User: The target is a DUF1223 domain-containing protein: MPMITRRTLLAGTAATLAAVASGPARAAAAVSGVVELFTSQGCSSCPPADAALAEFAADPDVLALGYHIDYWDYLGWKDTLASADNTARQRAYARTLGSRSVYTPQAVVNGRDHLNGGYKTRIRGLIGEHEAAGNGLVVPVMVAMSAGRLSVGVGDGIKPAGADMLLTIVYYRDRSEVEIARGENAGRTMVYANAVMAQQTLGMWDGKAMQIDLPRDKIAQNKATGCAVLLQAAIDGAPGPIMGAAKLKGFDRS

The starting design is a 64-residue minibinder: MIEVSISPQRDDAGVDDLLYELIYQSRRTGRIFRAATAFSGSDAEAEVLRLLRLLIDYFEKNFP

In silico complex, binder last:
């Protein structure tokens, strides 16, 4: 029952999604934690955190995303994966996480905590702590591709007071190999896991089950190899706690 | 600036969809936000329009 429409939800099955599909579907894997790394090719302290993210990306239970920021580009090497949107996301997180400034390498865990991105054991500890406290990924989220459509499902849940709940799709490439010719990492060849290529708002969630579909042309435009969906609180427009997530790989298979 | 466009889409299953796209640009910063969705079924258009209104209100409030 991984994919449903609003019409099929009339059965009243709690936290269950019913699928009515006319063709083969690729269903998302459920995840227990989200790790967002803010990093740069121009950041000399970032390579250990980039390696840690690659380990998380290999874990089926973790959604790991690499956001290349652009504010080190002036130091002699322009990060080829960076975008202003990635930098804006990190700066917005500073508002909700209570940070006075941005830094790299920064890991943000479930949109709730931040730390140096190289601290793998502590990052896993935070995922477990959030789950144990009832602050994990408590809202079911699904993503699947069938008949050239990308379908995103969100289950029933409790919407936090004082927050807008956004549903966001993140398009990523699972592997990006870069030869860094200049700057603080000159001479390195780096392989980056799950580098974020684009982000897009899909809608807002009010606590009731919903489904949103994207057509195939939209998918092909991003040249991504996978996507992730985040159900995330926004507090005065800044990203806060992630309450649900899903990922889908094999996006570029034809 | 707000642009909403509607275009027909047909998925591989032969089900007709209407693709709804929203482009919102903050006047203060110039930042551009994009949203897209498609629905099929008799009640789906009203739900999409409700979601689009919520998103427009959200962007205008937080990114004027």
């Amino acid at each position: 029952m991984p994919m449903i429409t609003r019409r099929t939800l009339l059965a009243g099955t709690a936290a269950t999604l019913a699928a009515v599909a006319s063709g083969p579907a690729r269903a998302a894997a459920a995840v227990s934690g989200v790790v967002e790394l803010f990093t740069s090719q121009g950041c000399s302290s970032c390579p250990p955190a980039d390696a840690a993210l690659a380990e998380f990306a290999a874990d089926p239970d973790v959604l790991a995303l690499g956001y290349h920021i652009d504010y080190w580009d002036y130091l002699g090497w322009k990060d080829t994966l960076a975008s202003a949107d990635n930098t804006a996301r990190q700066r917005a997180y500073a508002r909700t996480l209570g940070s006075r400034s941005v830094y790299t390498p920064q890991a943000v865990v479930n949109g709730r905590d931040h730390l140096n991105g190289g601290y793998k054991t502590r990052i896993r500890g935070l995922i477990g702590e959030h789950e144990a406290a009832g602050n994990g990924l408590v809202v079911p989220v699904m993503v699947a591709m069938s008949a050239g459509r990308l379908s995103v499902g969100v289950g029933d849940g409790i919407k936090p007071a004082g927050a807008d709940m956004l549903l966001t799709i993140v398009y990523y490439r699972d592997r990006s190999e870069v030869e860094i010719a200049r700057g603080e990492n000159a001479g390195r060849t780096m392989v980056y896991a799950n580098a974020v290529m684009a982000q897009q708002t899909l809608g807002m969630w009010d606590g009731k089950a919903m489904q949103i579909d994207l057509p195939r042309d939209k998918i092909a435009q991003n040249k991504a190899t996978g996507c992730a969906v985040l159900l995330q609180a926004a507090i005065d427009g800044a990203p806060g706690p992630i309450m649900g997530a899903a990922k889908l790989k094999g996006f570029d298979r034809s | 600036m707000i642009e909403v466009s509607i275009s027909p889409q047909r998925d591989d299953a032969g089900v007709d969809d209407l693709l709804y796209e929203l482009i919102y640009q903050s006047r203060r910063t110039g930042r551009i936000f994009r949203a897209a969705t498609a629905f099929s079924g008799s009640d789906a258009e009203a739900e999409v329009l409700r979601l689009l209104r919520l998103l427009i209100d959200y962007f205008e409030k937080n990114f004027p």

Where do they meet?

Model: The binder's third strand forms backbone hydrogen bonds with target strand residues Thr201 and Asp213. Its helix lies against the target's Gly203, Met204 and Leu166 and reaches the loop at Gly237. Among the charged contacts, binder Asp11 and Asp17 pair with target Arg149, and binder Glu21 with target Lys218. All structures and effects here come from computational prediction, not measurement. Each variant is compared with the parent, meaning the best design so far.

User: What does D12E do in the binder's loop?

Model: It is expected to make little difference. Asp12 rests against target Ala147 and hydrogen-bonds to the Gly148 backbone. The longer glutamate exchanges these for a salt bridge with target Arg216, apparently an even trade. The parent stays.

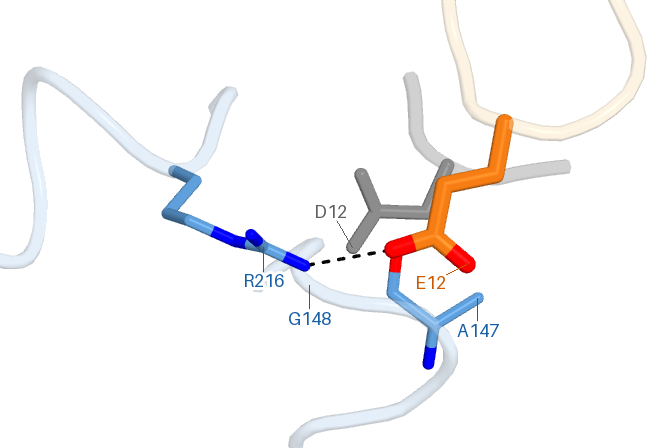
D12E near target Ala147, Gly148 and Arg216, with the old binder laid onto the new pose, the old side chain gray, the new orange and target residues blue. Only one of the repeated predictions is pictured each time, with dashes for its possible hydrogen bonds; the text counts only contacts that most of the models share.

User: And F63E, near the binder's end?

Model: That swap is expected to hurt. Phe63 lies against target Gly237, whereas the variant cannot be placed reliably. An aromatic ring probably covers the exposed glycine backbone better than a carboxylate, which prefers water. Phe63 is retained.

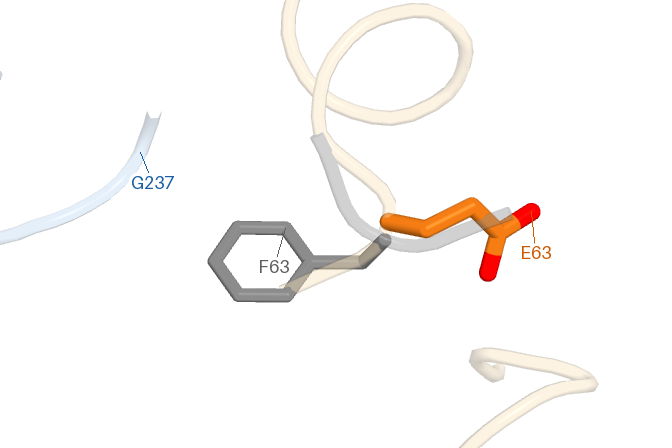
F63E beside target Gly237.

User: How about Q9K in the first strand?

Model: No real change is expected. Gln9 contacts target Pro215, while lysine instead forms a salt bridge with target Asp217. The charge pair may only repay the lost packing, and it is not carried forward.

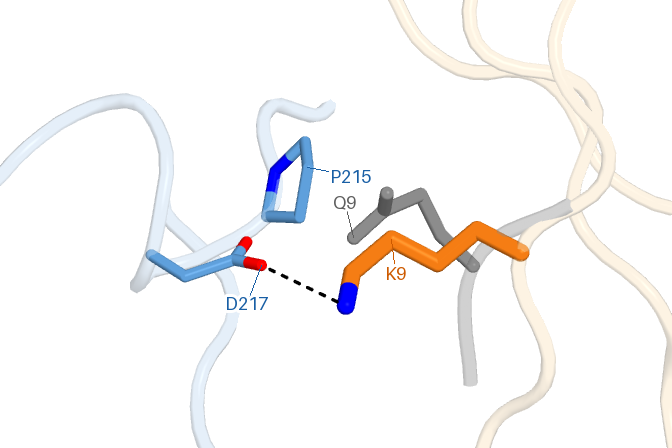
Q9K with target Pro215 and Asp217.

User: What about E21D in the second strand?

Model: This is expected to be neutral. The shorter acid still reaches target Lys218, so either length seems to serve. Binder Thr37 gains a hydrogen bond to the target's Leu202 backbone without evident benefit, and Glu21 stays.

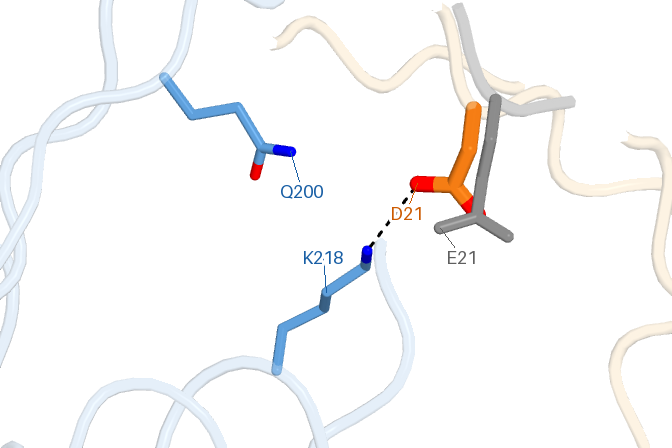
E21D with target Gln200 and Lys218.

User: What happens with A38E in the third strand?

Model: It is expected neither to help nor to hurt. The backbone bond to target Asp213 persists, and glutamate adds packing against Pro215. Elsewhere, binder Glu21 and Leu51 gain packing, but Gln9 leaves target Pro215 and Asp11 leaves target Arg149. These changes may cancel, and the parent stands.

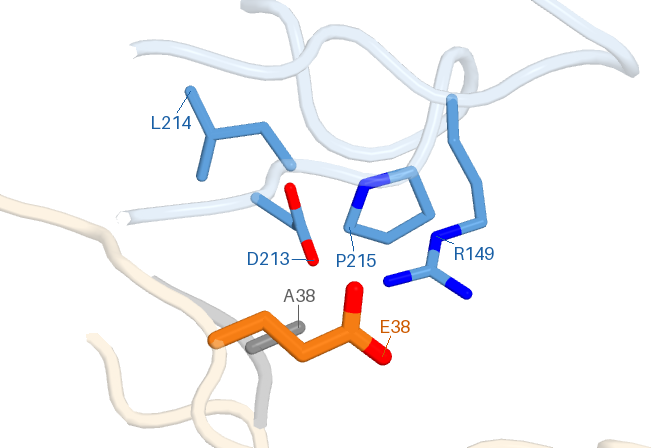
A38E among target Arg149, Asp213, Leu214 and Pro215.

User: And A38I at the same position?

Model: Again, little effect is expected. Isoleucine keeps the backbone bond and touches target Arg149, Asp213, Leu214 and Pro215. The pose shifts, bringing binder Phe59 onto target Thr201 while Asp11 loses its packing against target Arg149. Backbone pairing, common to all three residues, seems to matter more here than the side chain. Ala38 remains.

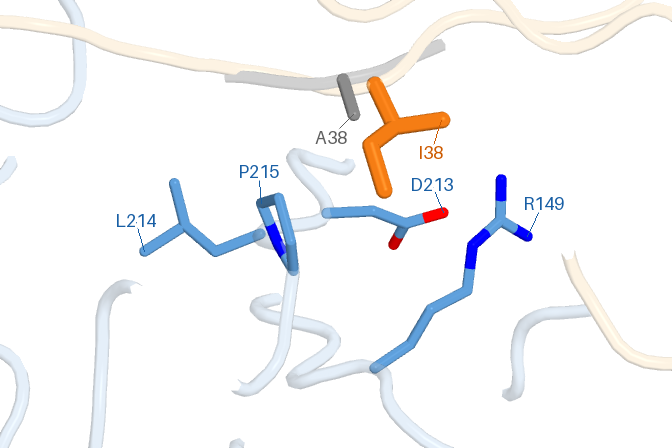
A38I among target Arg149, Asp213, Leu214 and Pro215.

User: What does the charge reversal R34E do?

Model: It is expected to hurt badly. Arg34, in the third strand, pairs its backbone with that of target Thr201, and the variant has no dependable pose. Glutamate could make the same bond, so that contact does not explain the result, though charge may play a part. The swap is dropped.

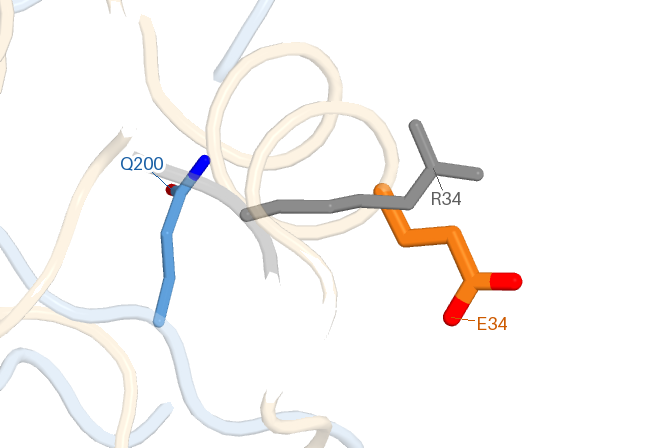
R34E near target Gln200, with the variant laid onto the earlier design's pose.

User: How does L54H fare in the helix?

Model: This swap is also expected to hurt greatly. Leu54 only grazes target Met204, yet with histidine the binder's placement becomes uncertain. So light a contact offers little explanation, although the ring might fit poorly here. Leucine stays.

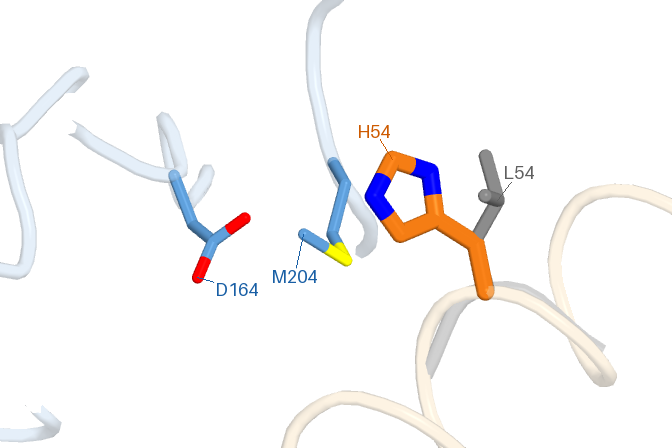
L54H near target Asp164 and Met204, with the variant overlaid on the earlier pose.

User: What about T37W in the third strand?

Model: The variant is expected to match the parent. Thr37 brushes target Ile212, Asp213 and Leu214. Tryptophan also reaches Leu202 and Pro215, but just as lightly, suggesting that its bulk finds no pocket to fill. It is not adopted.

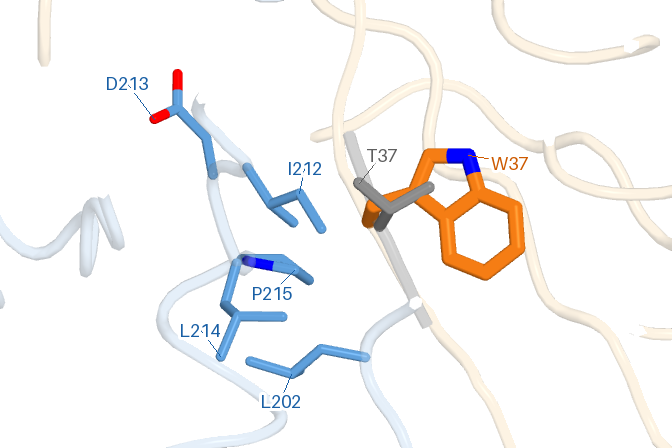
W37 replacing threonine in T37W, near target Leu202, Ile212, Asp213, Leu214 and Pro215.

User: And G41L, in the loop before the helix?

Model: It is expected to hurt severely. Gly41 has no consistent contact with the target, and the variant yields no trustworthy pose, so contacts cannot explain this. The loop may need a backbone shape that glycine adopts more easily. Gly41 is kept.

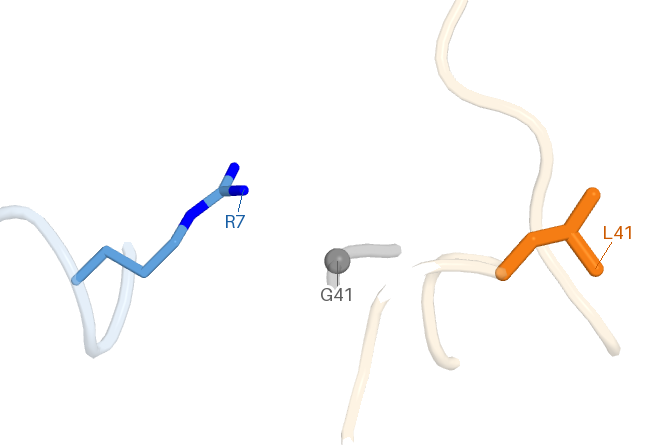
G41L with target Arg7, the variant laid onto the earlier design's pose.

User: What does D17S do in the second strand?

Model: It is expected to help a great deal, and this variant becomes the parent. Asp17 forms a salt bridge with target Arg149, while serine has no lasting target contact. Elsewhere, binder Tyr20 gains a hydrogen bond to the target's Leu202 backbone, Thr37 settles against that leucine, and Glu21 against target Lys218. Removing the acid may let the sheet seat more closely, outweighing the lost salt bridge.

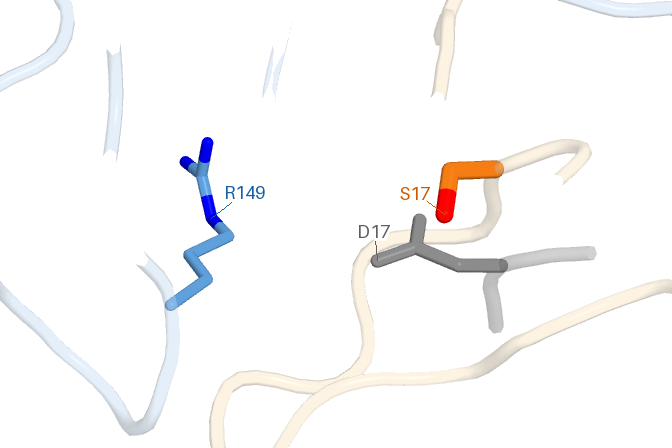
D17S beside target Arg149.

User: How about N62E at the end of the helix?

Model: That is expected to hurt considerably. Like Asn62, glutamate contacts target Asp236 and Gly237 and hydrogen-bonds to the Gly237 backbone. However, it brings negative charge close to target Asp164 and Asp236, and binder Tyr58 loses touch with Gly237. Repulsion is the likely cause, and the neutral amide stays.

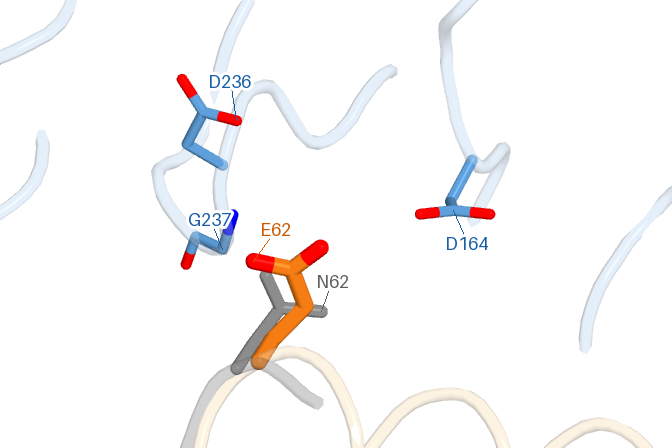
N62E with target Asp164, Asp236 and Gly237.

User: And L51Y, earlier in the helix?

Model: The swap is expected to hurt, so it is set aside. Leu51 sits against target Gly203 and Met204, whereas tyrosine lies on Met204 and Met210. Binder Lys61 gains a salt bridge with target Asp164, and Thr37 trades packing on target Leu202 for a bond to its backbone. But binder Arg34 and Thr37 lose their hydrogen bonds to target Thr201 and Asp213, respectively. The large ring may disturb the strand pairing.

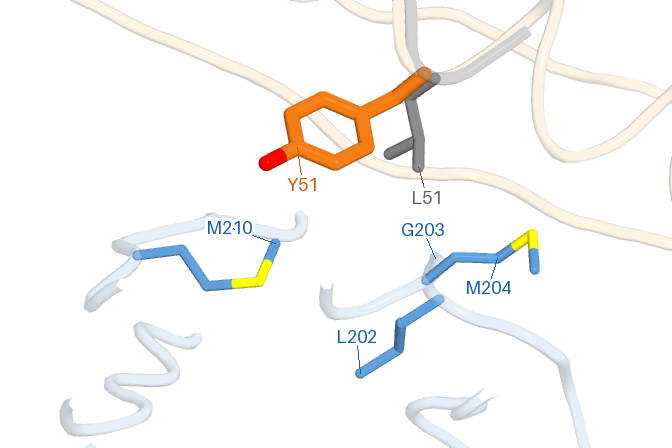
L51Y among target Leu202, Gly203, Met204 and Met210.

User: Back in the first strand, what does Q9W do?

Model: It is expected to help, making this variant the parent. Gln9 now only skims target Pro215, while tryptophan presses against both Pro215 and Arg149. Its broad face plausibly suits the proline ring and the flat end of arginine. Binder Ser17 and the Val15 backbone gain hydrogen bonds to Arg149, and Thr37 replaces Tyr20 in bonding to target Leu202, although Leu19 and Glu21 lose packing against target Lys218.

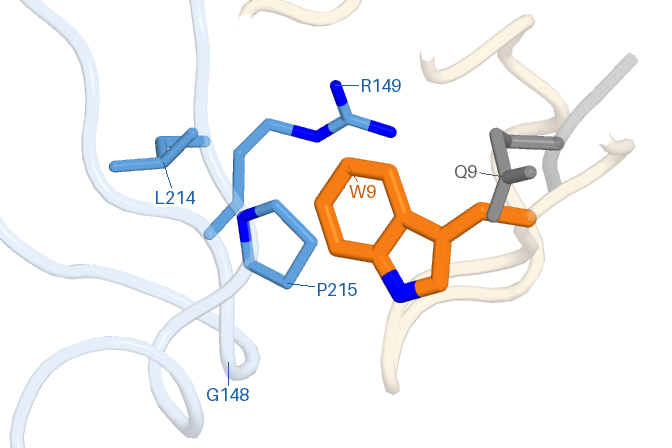
Q9W with target Gly148, Arg149, Leu214 and Pro215.

User: What follows from W9E?

Model: This is expected to hurt sharply. Glutamate still touches target Pro215, but gives up Arg149 and sits near the negative Asp217. The hydrogen bonds just gained by binder Val15, Ser17 and Thr37 disappear, though Leu55 gains contact with target Gly203. Lost packing and repulsion probably both contribute. Trp9 stays.

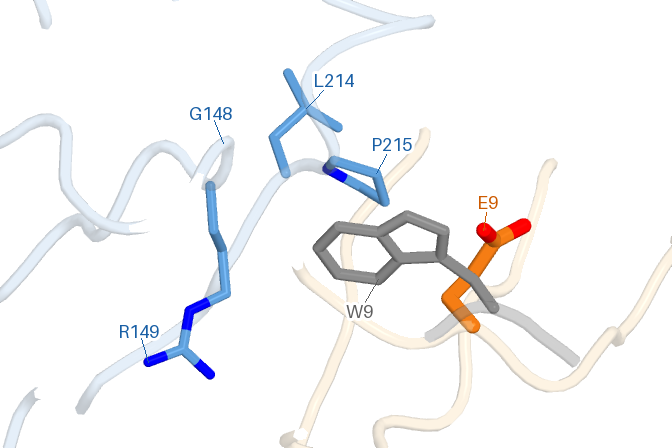
W9E with target Gly148, Arg149, Leu214 and Pro215.

User: How does L51Q fare?

Model: The swap is expected to help and joins the parent. Like leucine, glutamine rests on target Gly203, but it also hydrogen-bonds to the Met204 backbone. Binder Tyr20 regains its bond to target Leu202, Arg50 pairs with target Asp206, and Leu54 closes onto Met204. A slender polar side chain seems to satisfy this exposed backbone without tyrosine's bulk.

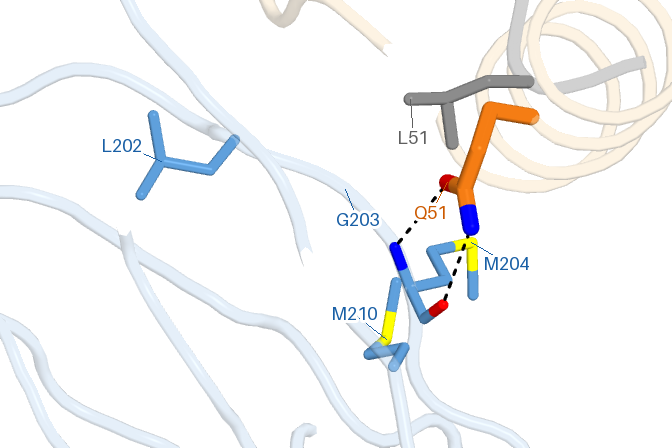
L51Q among target Leu202, Gly203, Met204 and Met210.

User: What about L54N, one helical turn along?

Model: No appreciable change is expected. Leucine's contact with target Met204 fades to a light touch with asparagine, so that packing appears dispensable. This suggests that histidine's trouble lies in its shape or size more than in polarity. Leu54 remains.

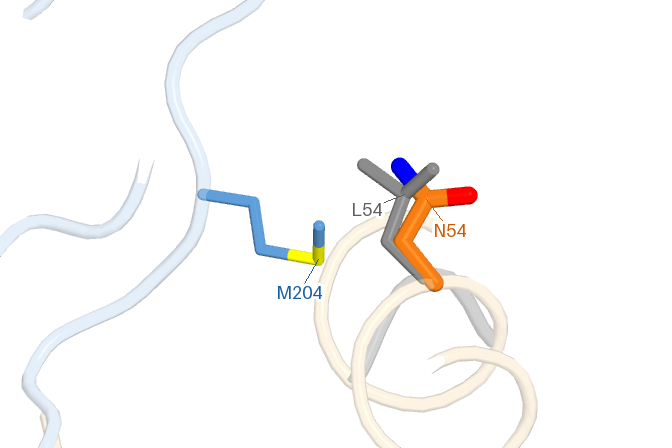
L54N beside target Met204.

User: And A36E in the third strand?

Model: It is expected to leave things about level. Glutamate preserves alanine's backbone bond to target Thr201, hydrogen-bonds to Gln200, lies against Leu214 and Lys218, and forms a salt bridge with that lysine. Binder Trp9 also reaches target Leu214. The cost of taking a charge out of water may offset these gains. Ala36 stays.

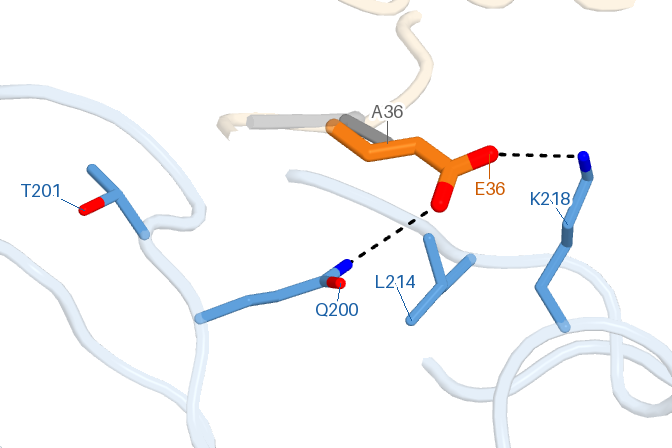
A36E with target Gln200, Thr201, Leu214 and Lys218.

User: Which design ranks best overall?

Model: The one carrying D17S, Q9W and L51Q, which together are expected to help greatly relative to the start. Its interface is predicted with confidence, and its sequence is: MIEVSISPWRDDAGVDSLLYELIYQSRRTGRIFRAATAFSGSDAEAEVLRQLRLLIDYFEKNFP

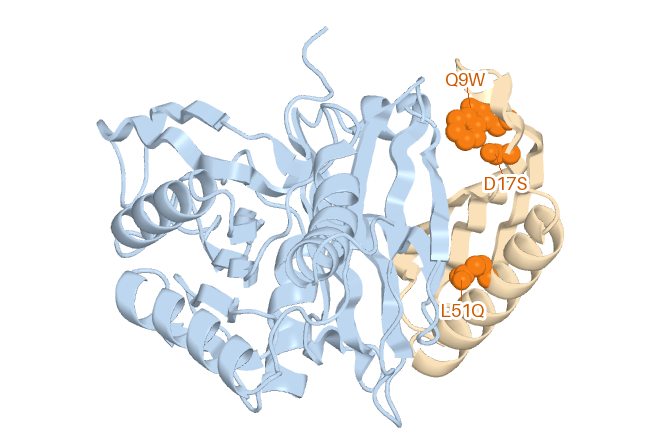
The whole final complex, with the target pale blue, the binder pale orange and side chains that differ from the start as orange spheres.

User: So what does this target want from a binder?

Model: The predictions favor a strand whose backbone, at binder positions 34, 36 and 38, pairs with target Thr201 and Asp213. Small side chains suffice at 36 through 38, where the larger ones tried bring no advantage. On the neighboring strands, they favor tryptophan at 9 against target Arg149 and Pro215, and a small neutral serine over aspartate at 17. Acids at 11 and 21 meet target Arg149 and Lys218, with either length tolerated at 21.

Along the helix, the preference is for glutamine at 51 to bond with the target's Met204 backbone, a neutral amide at 62 and phenylalanine at 63 beside target Gly237. Binder Tyr58 covers the patch around target Leu166 and Met204, though no swap tests it.

The predictions argue against glutamate at 9 or 62, close to the target's own acids, and also at 34 or 63. They likewise disfavor tyrosine at 51, histidine at 54 and leucine in place of Gly41. An added salt bridge is often no gain here, so the predictions favor side chains that fit their surroundings while preserving the backbone pairing.